Q: The target is a bacterial thioredoxin-like fold domain-containing protein.

Target sequence: MKIDVIGPGCPFCKILFKRVNEVVKENNMDAEVFHVTDFKLFLKYFPMTPVLIVDGEVRHRGKWLPNKKKILTLLTKA

Starting minibinder: DEELRRVVRRAVREGIRRLARRQPENPEYASPEFTEANIEWFERFAERLRDEYSVRELEAIIRAHLA

Co-folded model of the target and the binder:
């Protein structure tokens, strides 16, 4: 499972990235988590960052950050 | 640029306050540390784009980002 958090390292991005890593660790998931901080890519998705991508599918975007329960659901969505 | 910094600070404080009020499930948004981190980040964001956008345009971009 490949997980990408897209955003330039703003405080919202840092919160989401931390929560995703915690969910992965707490659930012993076989996942690689990447924080993609390319500024041009950030501008492409602006204003709807941070973006959560799971195996190439967008599962979240924007500043209404999901809590850890919701993140687990988003990571395990079929 | 003192005008840019003042405009950015106001836009960020107002945007974060609104997000914090609307999203009680994200308690980090209410902390003063979170607001200050966003002010610092958006000041650098605006300075990076200053050559391409006016102060008014940068304000609109920031408010849209935090809407």
């Amino acid at each position: 499972m490949k997980i990408d958090v897209i955003g330039p390292g703003c405080p919202f991005c840092k919160i989401l990235f931390k929560r995703v890593n915690e969910v992965v660790k707490e659930n012993n998931m076989d996942a690689e988590v990447f924080h993609v901080t390319d500024f041009k890519l950030f501008l492409k998705y602006f204003p709807m960052t941070p973006v959560l991508i799971v195996d190439g599918e967008v599962r979240h975007r924007g500043k209404w950050l999901p809590n850890k329960k919701k993140i687990l659901t988003l990571l395990t969505k079929a | 640029d003192e005008e840019l910094r003042r405009v950015v600070r106001r836009a960020v404080r107002e945007g974060i306050r609104r997000l914090a009020r609307r999203q009680p499930e994200n308690p980090e948004y209410a902390s003063p540390e979170f607001t200050e981190a966003n002010i610092e980040w958006f000041e650098r964001f605006a300075e990076r784009l200053r050559d391409e956008y006016s102060v008014r345009e940068l304000e609109a971009i920031i408010r849209a980002h935090l809407a």

All structures and binding outcomes here are predictions, with no affinity measurements behind them.

What does Q23N+E25Q+A64L do to the starting binder?

A: It ranks about level with the start, which remains the reference, the design to beat. In the binder's loop, N23 still rests against target W64 but lacks the hydrogen bond from Q23 to the target's K63 backbone. Q25 loses the hydrogen bond that E25 makes to W64. On helix 3, the larger L64 gains packing against target F46 and P47. These changes may offset one another, or each may matter little.

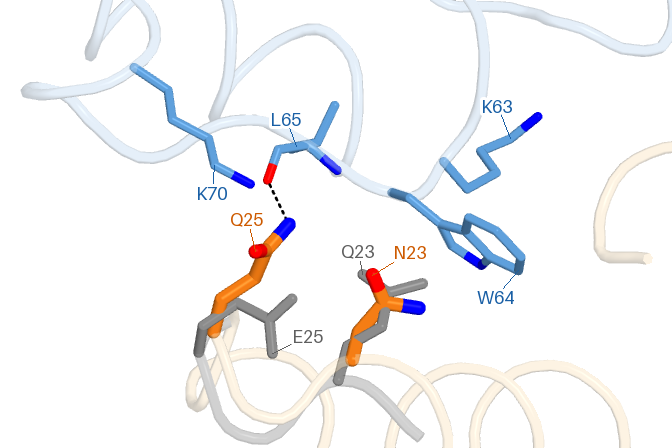
Q23N+E25Q near target K63, W64 and L65, with old side chains gray, new ones orange and target residues blue. In every panel, a dashed line is a polar contact in that particular model; the discussion ignores those that don't recur across predictions.

Q: How does E25L+E28I+Y29I fare?

A: It comes out behind in the prediction, with no reliable placement on the target. In the reference, binder E28 forms a salt bridge with target R19, while E25 and Y29 hydrogen-bond to target W64 and the K63 backbone, respectively. Leucine and isoleucine side chains can make none of these bonds, which may explain the drop.

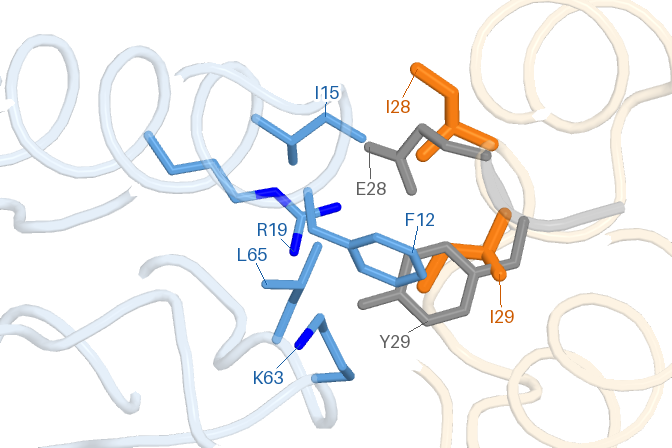
Y29I+E28I with target F12, I15, R19, K63 and L65.

Q: What about L19G+E25P+N26K?

A: This design ranks lower, and its bound position is uncertain. Glycine removes the helix 1 side chain that lies against target F12 and K63, and proline restricts the loop backbone. Binder N26 hydrogen-bonds to target R19 and the L65 backbone, so a lysine there could both break those bonds and repel the arginine.

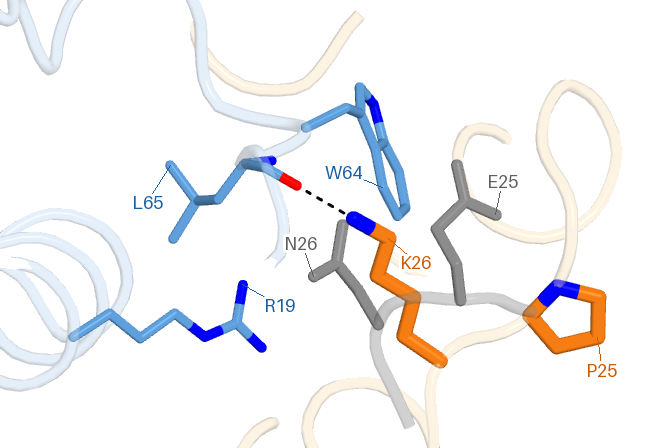
N26K+E25P beside target R19, W64 and L65.

Q: And I61F+A64L+L66V, all on helix 3?

A: Together they are predicted to improve binding, and this becomes the reference. Binder F61 reaches target F42 as well as F46, and L64 settles against F46, where alanine only grazed target P47. Fuller coverage of this aromatic patch plausibly outweighs the losses: V66 only brushes target F12, binder I16 leaves F12, and binder H65 gives up a hydrogen bond to target K63. No single mutation can be credited.

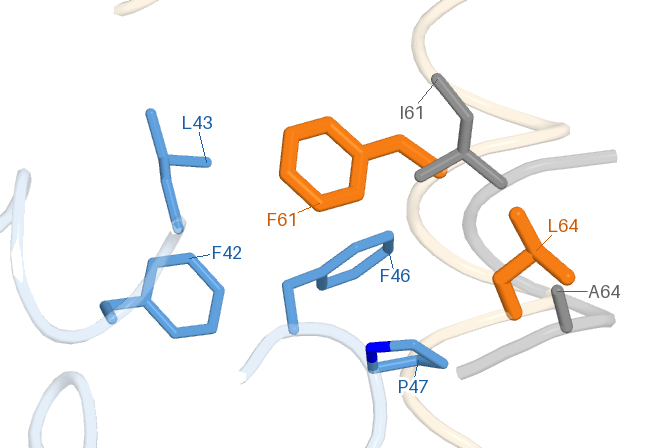
I61F+A64L with target F42, L43, F46 and P47.

Q: From there, what does E28R+N38L+F61Y do?

A: It ranks far lower, and no dependable complex emerges. E28R turns the salt-bridge partner of target R19 into a like charge, a plausible source of repulsion. The design also removes an amide beside target P11 and F12 and adds a hydroxyl by the nonpolar target F42 and F46, so the cause may be shared.

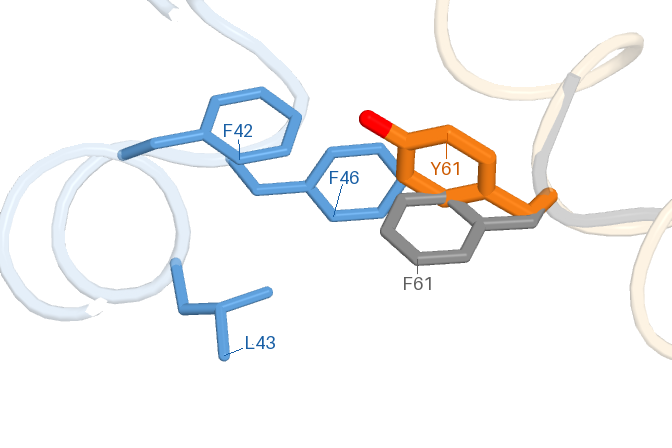
F61Y laid onto the reference pose, near target F42, L43 and F46.

Q: What happens with E25Q+F42L+F61I?

A: It comes out ahead in the prediction and is the new reference. The contacts do not explain why. Q25 loses the hydrogen bond to target W64, the restored I61 keeps target F46 but leaves target F42, and the binder's own residue 42 has no lasting target contact before or after. Elsewhere, binder Y29 gains target I15, while binder W41 and H65 lose target G9 and F42, respectively.

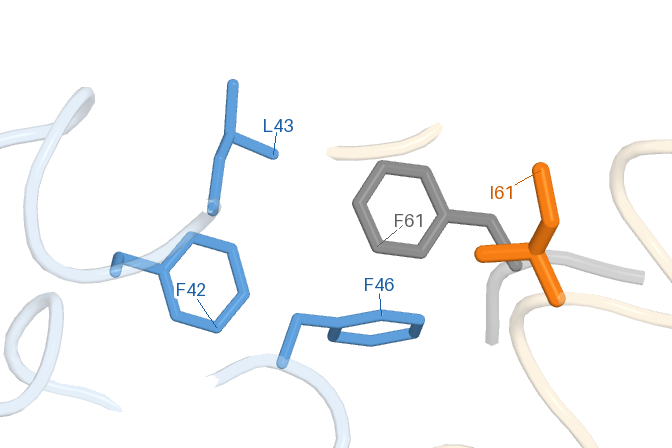
F61I beside target F42, L43 and F46.

Q: How does I16L+H65Q+A67S compare?

A: Predicted binding is essentially unchanged, so the reference stays. Binder L16 meets target F12 as isoleucine does, and residue 67 still only skims target K63. Q65 gives up the histidine's packing on target F46 and K63 but keeps the backbone hydrogen bond to K63, suggesting that the ring is dispensable here.

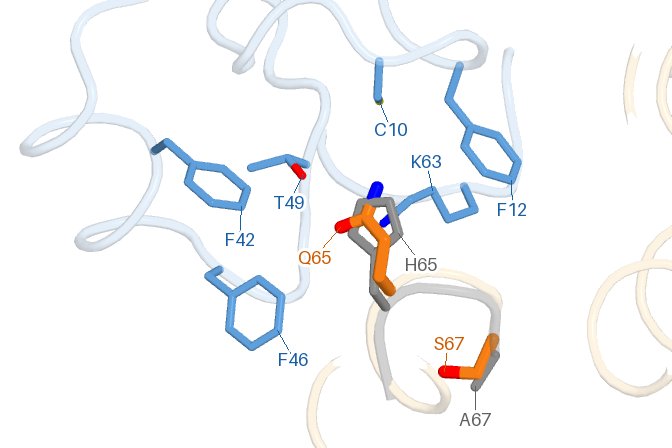
H65Q+A67S with target F12, F42, F46 and K63.

Q: What about Q23W+R48T+I61L?

A: By the model, it is less likely to bind. W23 stays against target W64 without the hydrogen bond to the K63 backbone, T48 loses a faint contact with target F39, and L61 keeps target F46. Binder L19 gains target K63 as Y29 leaves target I15. The earlier Q23N design lacks the same hydrogen bond at no net cost, so tryptophan's bulk or the other mutations are likelier causes.

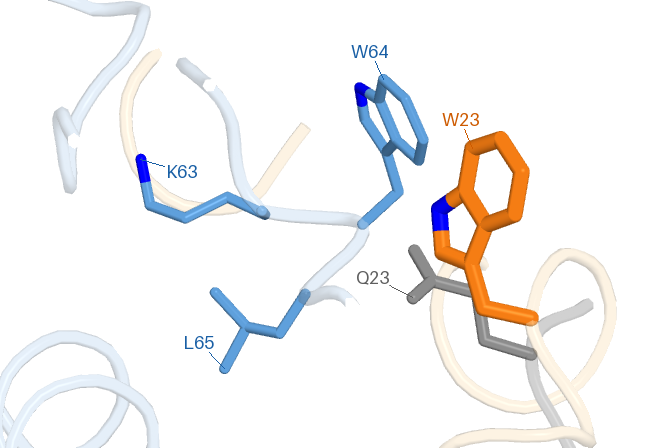
Q23W next to target K63, W64 and L65.

Q: And Q23V+W41L+R48L?

A: This design falls far behind in the prediction. On helix 2, W41 spans target P8, C10, P11 and F42, whereas leucine reaches only C10. Losing that broad ring surface is probably costly, though V23 also drops the hydrogen bond to target K63 and L48 loses touch with target F39.

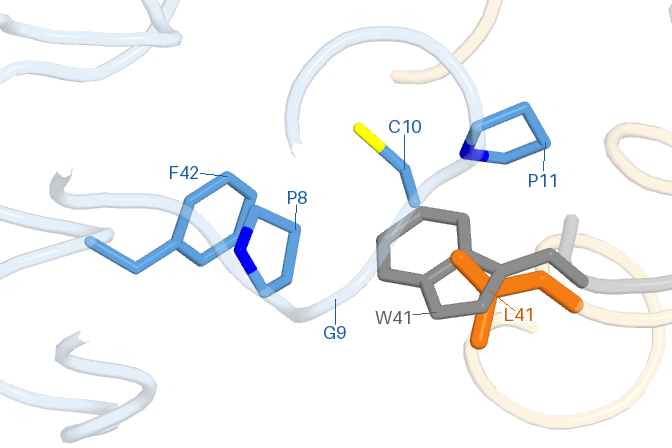
W41L with target P8, G9, C10, P11 and F42.

Q: Where does N26T+F45V+H65E land?

A: It ranks far lower. T26 merely grazes target R19, losing the asparagine's hydrogen bonds to R19 and the target's L65 backbone. The smaller V45 keeps target F39 but no longer reaches F42. E65 gains a salt bridge with target K63, and binder L49 picks up F39, but these apparently cannot compensate.

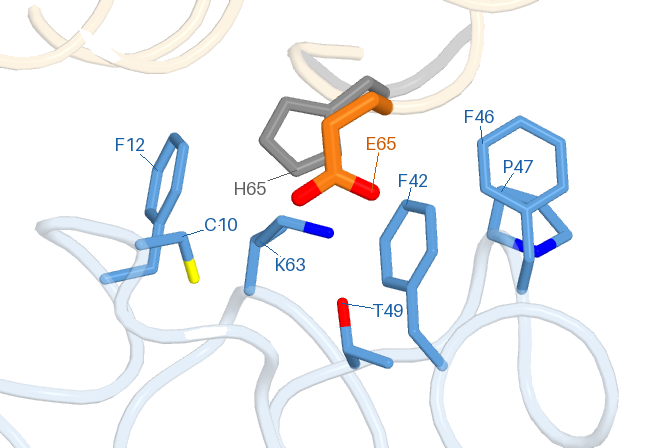
H65E among target F12, F42, F46 and K63.

Q: What does N38A+W41A+F45L do on helix 2?

A: It is predicted to impair binding severely. A38 still sits on target P11, but A41 retains only a trace of the tryptophan's contact, and L45 loses target F42. Shrinking both aromatics probably leaves too little to cover the target from P8 to P11 and at F42, even though binder L19 and V66 gain packing elsewhere.

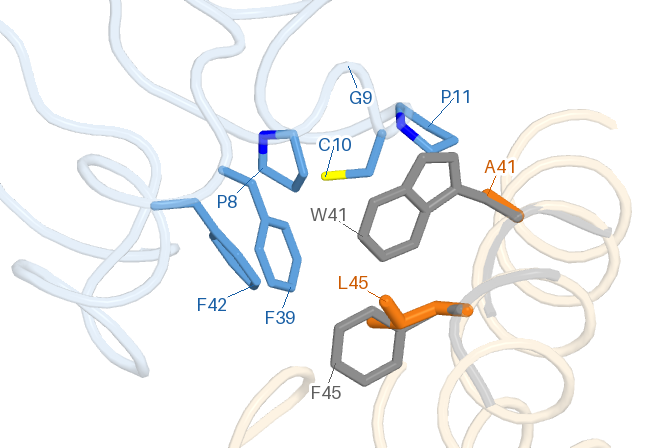
W41A+F45L with target P8, C10, P11, F39 and F42.

Q: How about Y29G+F34I+I61Q?

A: The model finds it far less likely to bind and cannot place it with confidence. In the reference, binder Y29 and F34 both cover target F12 and I15, with Y29 also bonding to the K63 backbone. Removing both rings probably hollows out this hydrophobic cluster, while Q61 would bring a polar group to target F46.

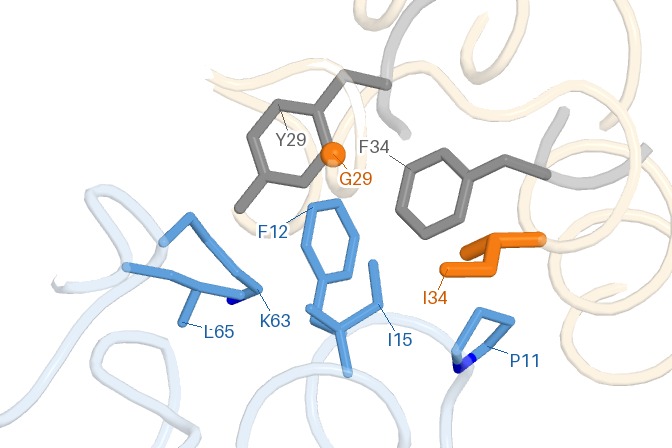
Y29G+F34I laid onto the reference pose, with target P11, F12, I15, K63 and L65.

Q: What is the result for N26Q+F34A+F45L?

A: It comes out far behind, with no trustworthy predicted arrangement. Glutamine keeps the amide of N26, but its extra carbon may misalign the hydrogen bonds to target R19 and L65. The binder also loses the F34 ring from target P11, F12 and I15, and the F45 ring from target F39 and F42.

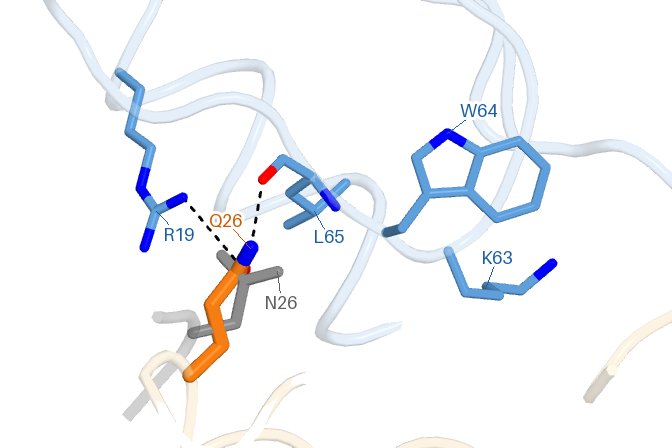
N26Q near target R19, K63, W64 and L65.

Q: And for Q23F+N38L+L64Y?

A: It ranks far lower. F23 trades its hydrogen bond to target K63 for packing, L38 adds target F12 to P11, and Y64 shifts from target P47 to F46. Other contacts rearrange, with binder Y29 leaving target I15, A37 leaving P11 and H65 no longer lying against K63. The new side chains may disturb the fit, but the contacts do not clearly explain so large a drop.

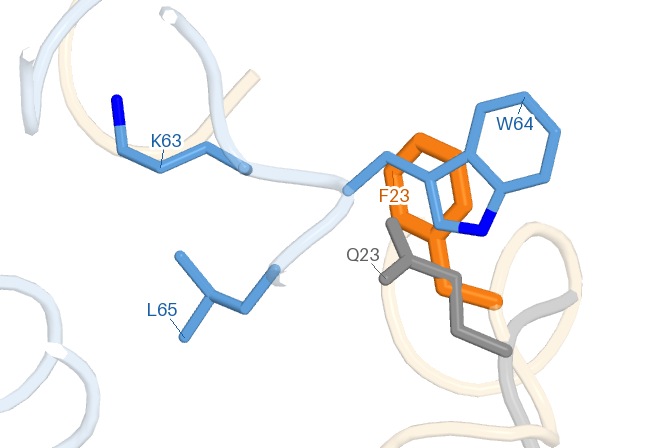
Q23F beside target K63, W64 and L65.

Q: What does N38W+F45V+R48L change?

A: It is predicted to impair binding greatly. W38 moves off target P11 onto F12 and K63, and V45 loses target F39 and F42, although L48 now meets F39. Binder W41 gains a hydrogen bond to the target's P8 backbone, while Q23 loses its bond to K63. A large ring at 38 may crowd its neighbours just as valine leaves a gap at 45.

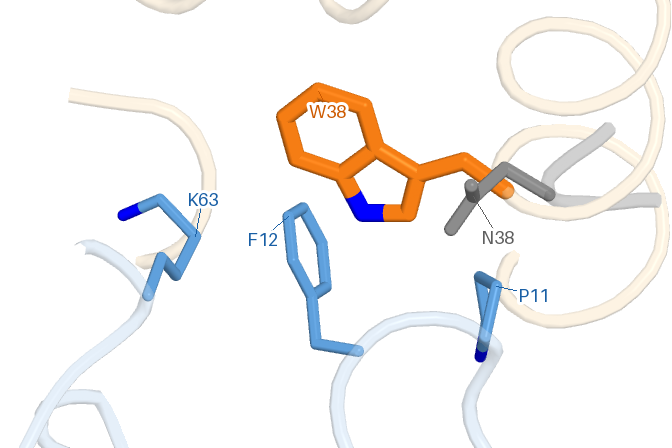
N38W with target P11, F12 and K63.

Q: How does N26Q+N38D+W41Y do?

A: It is much less likely to bind, by the model, and has no well-defined pose. Q26 lengthens the side chain that bonds to target R19 and L65, D38 puts a charge by the nonpolar target P11, and Y41 offers a smaller ring to target P8, C10 and P11. Each swap looks conservative, but any could spoil a close fit.

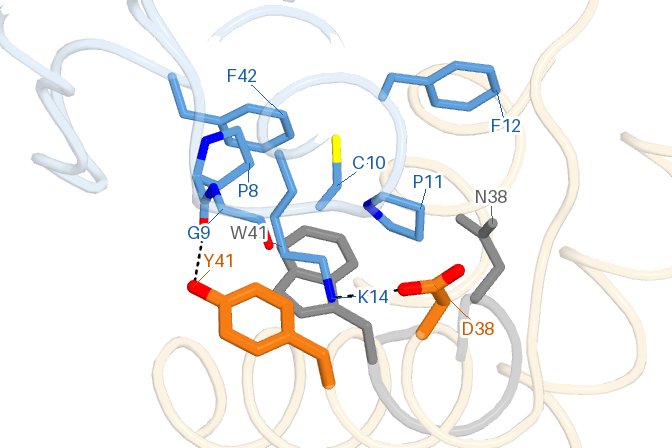
W41Y+N38D near target P8, C10, P11, F12 and F42.

Q: What about Q25L+F34V+H65Y?

A: The prediction puts it far behind. V34 scarcely reaches target P11 and loses F12 and I15, while binder W41 also slips off P11. L25 stays peripheral. Y65 adds packing on target C10, F12 and F42, which suggests that extra contact from helix 3 cannot replace F34, or that the larger ring itself displaces its neighbours.

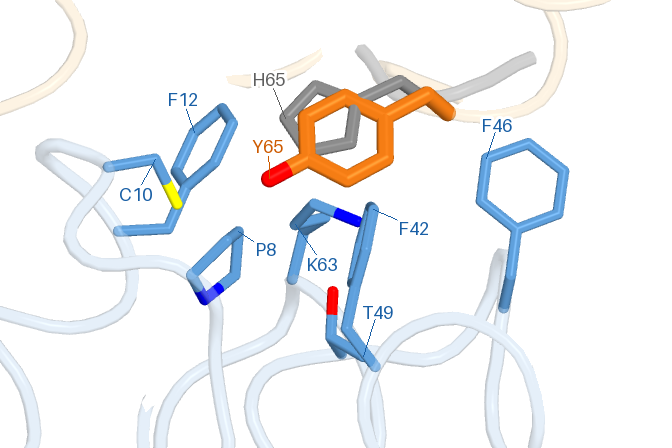
H65Y among target C10, F12, F42, F46 and K63.

Q: And R22V+Q23N+D51S?

A: This design ranks higher and becomes the reference. At the end of helix 1, V22 packs against target W64, which arginine only brushed. N23 keeps its own W64 contact but loses the hydrogen bond to the K63 backbone, and residue 51 stays off the interface. Binder L19 gains target K63 as Y29 leaves target I15. A compact nonpolar group against the tryptophan is a plausible benefit, though no design isolates it.

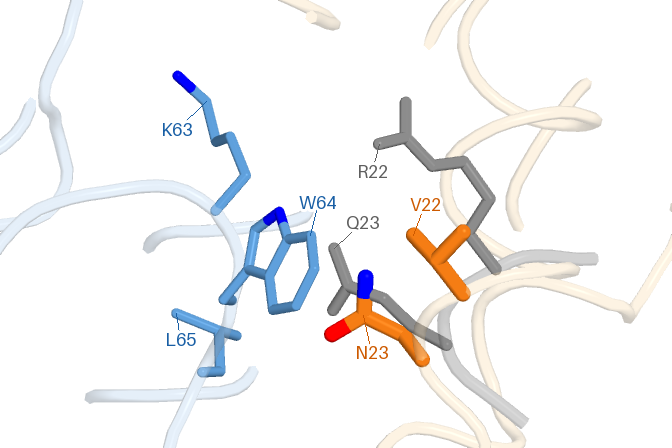
Q23N+R22V with target K63, W64 and L65.

Q: What does N26H+F34Q+A37F do from there?

A: It comes out far behind in the prediction, without a credible bound pose. Histidine may not reproduce the bonds from N26 to target R19 and L65. Q34 would put a polar amide against target P11, F12 and I15, and F37 may be too large where alanine sits against P11.

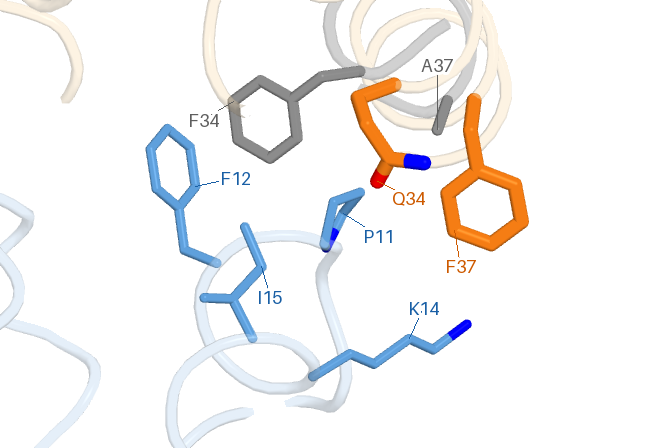
F34Q+A37F laid onto the reference pose, with target P11, F12, K14 and I15.

Q: Which design is best overall?

A: The one carrying R22V+Q23N+E25Q+F42L+D51S+A64L+L66V. It ranks far higher than the start, and its interface is predicted with confidence.

Final sequence: DEELRRVVRRAVREGIRRLARVNPQNPEYASPEFTEANIEWLERFAERLRSEYSVRELEAIIRLHVA

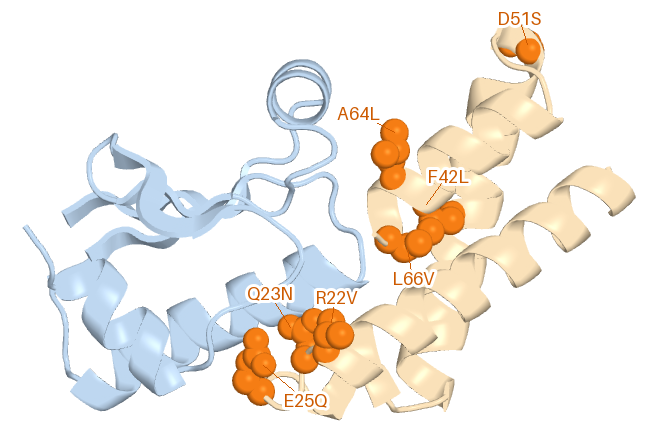
The final complex, with the target pale blue, the binder pale orange and side chains that differ from the start as orange spheres.

Q: What does this target want from a binder?

A: The predictions favor an aromatic core: binder Y29 and F34 around target F12 and I15, W41 across target P8, C10 and P11, and F45 against target F42. In the loop, they favor N26 for its hydrogen bonds to target R19 and the L65 backbone, and an acidic E28 opposite R19. At the edges they favor aliphatic side chains, with L19 on target F12 and K63, V22 on target W64, and I61 and L64 on the target's F46 and P47 patch. Binder position 23 accepts asparagine or glutamine, and position 65 histidine or glutamine.

Because mutations come in groups, each preference is an inference. Still, the predictions argue against shrinking the core aromatics, replacing N26 or N38, removing the negative charge at 28, or making position 23 hydrophobic. They favor keeping the core and its polar anchors intact while adding modest nonpolar packing around the rim.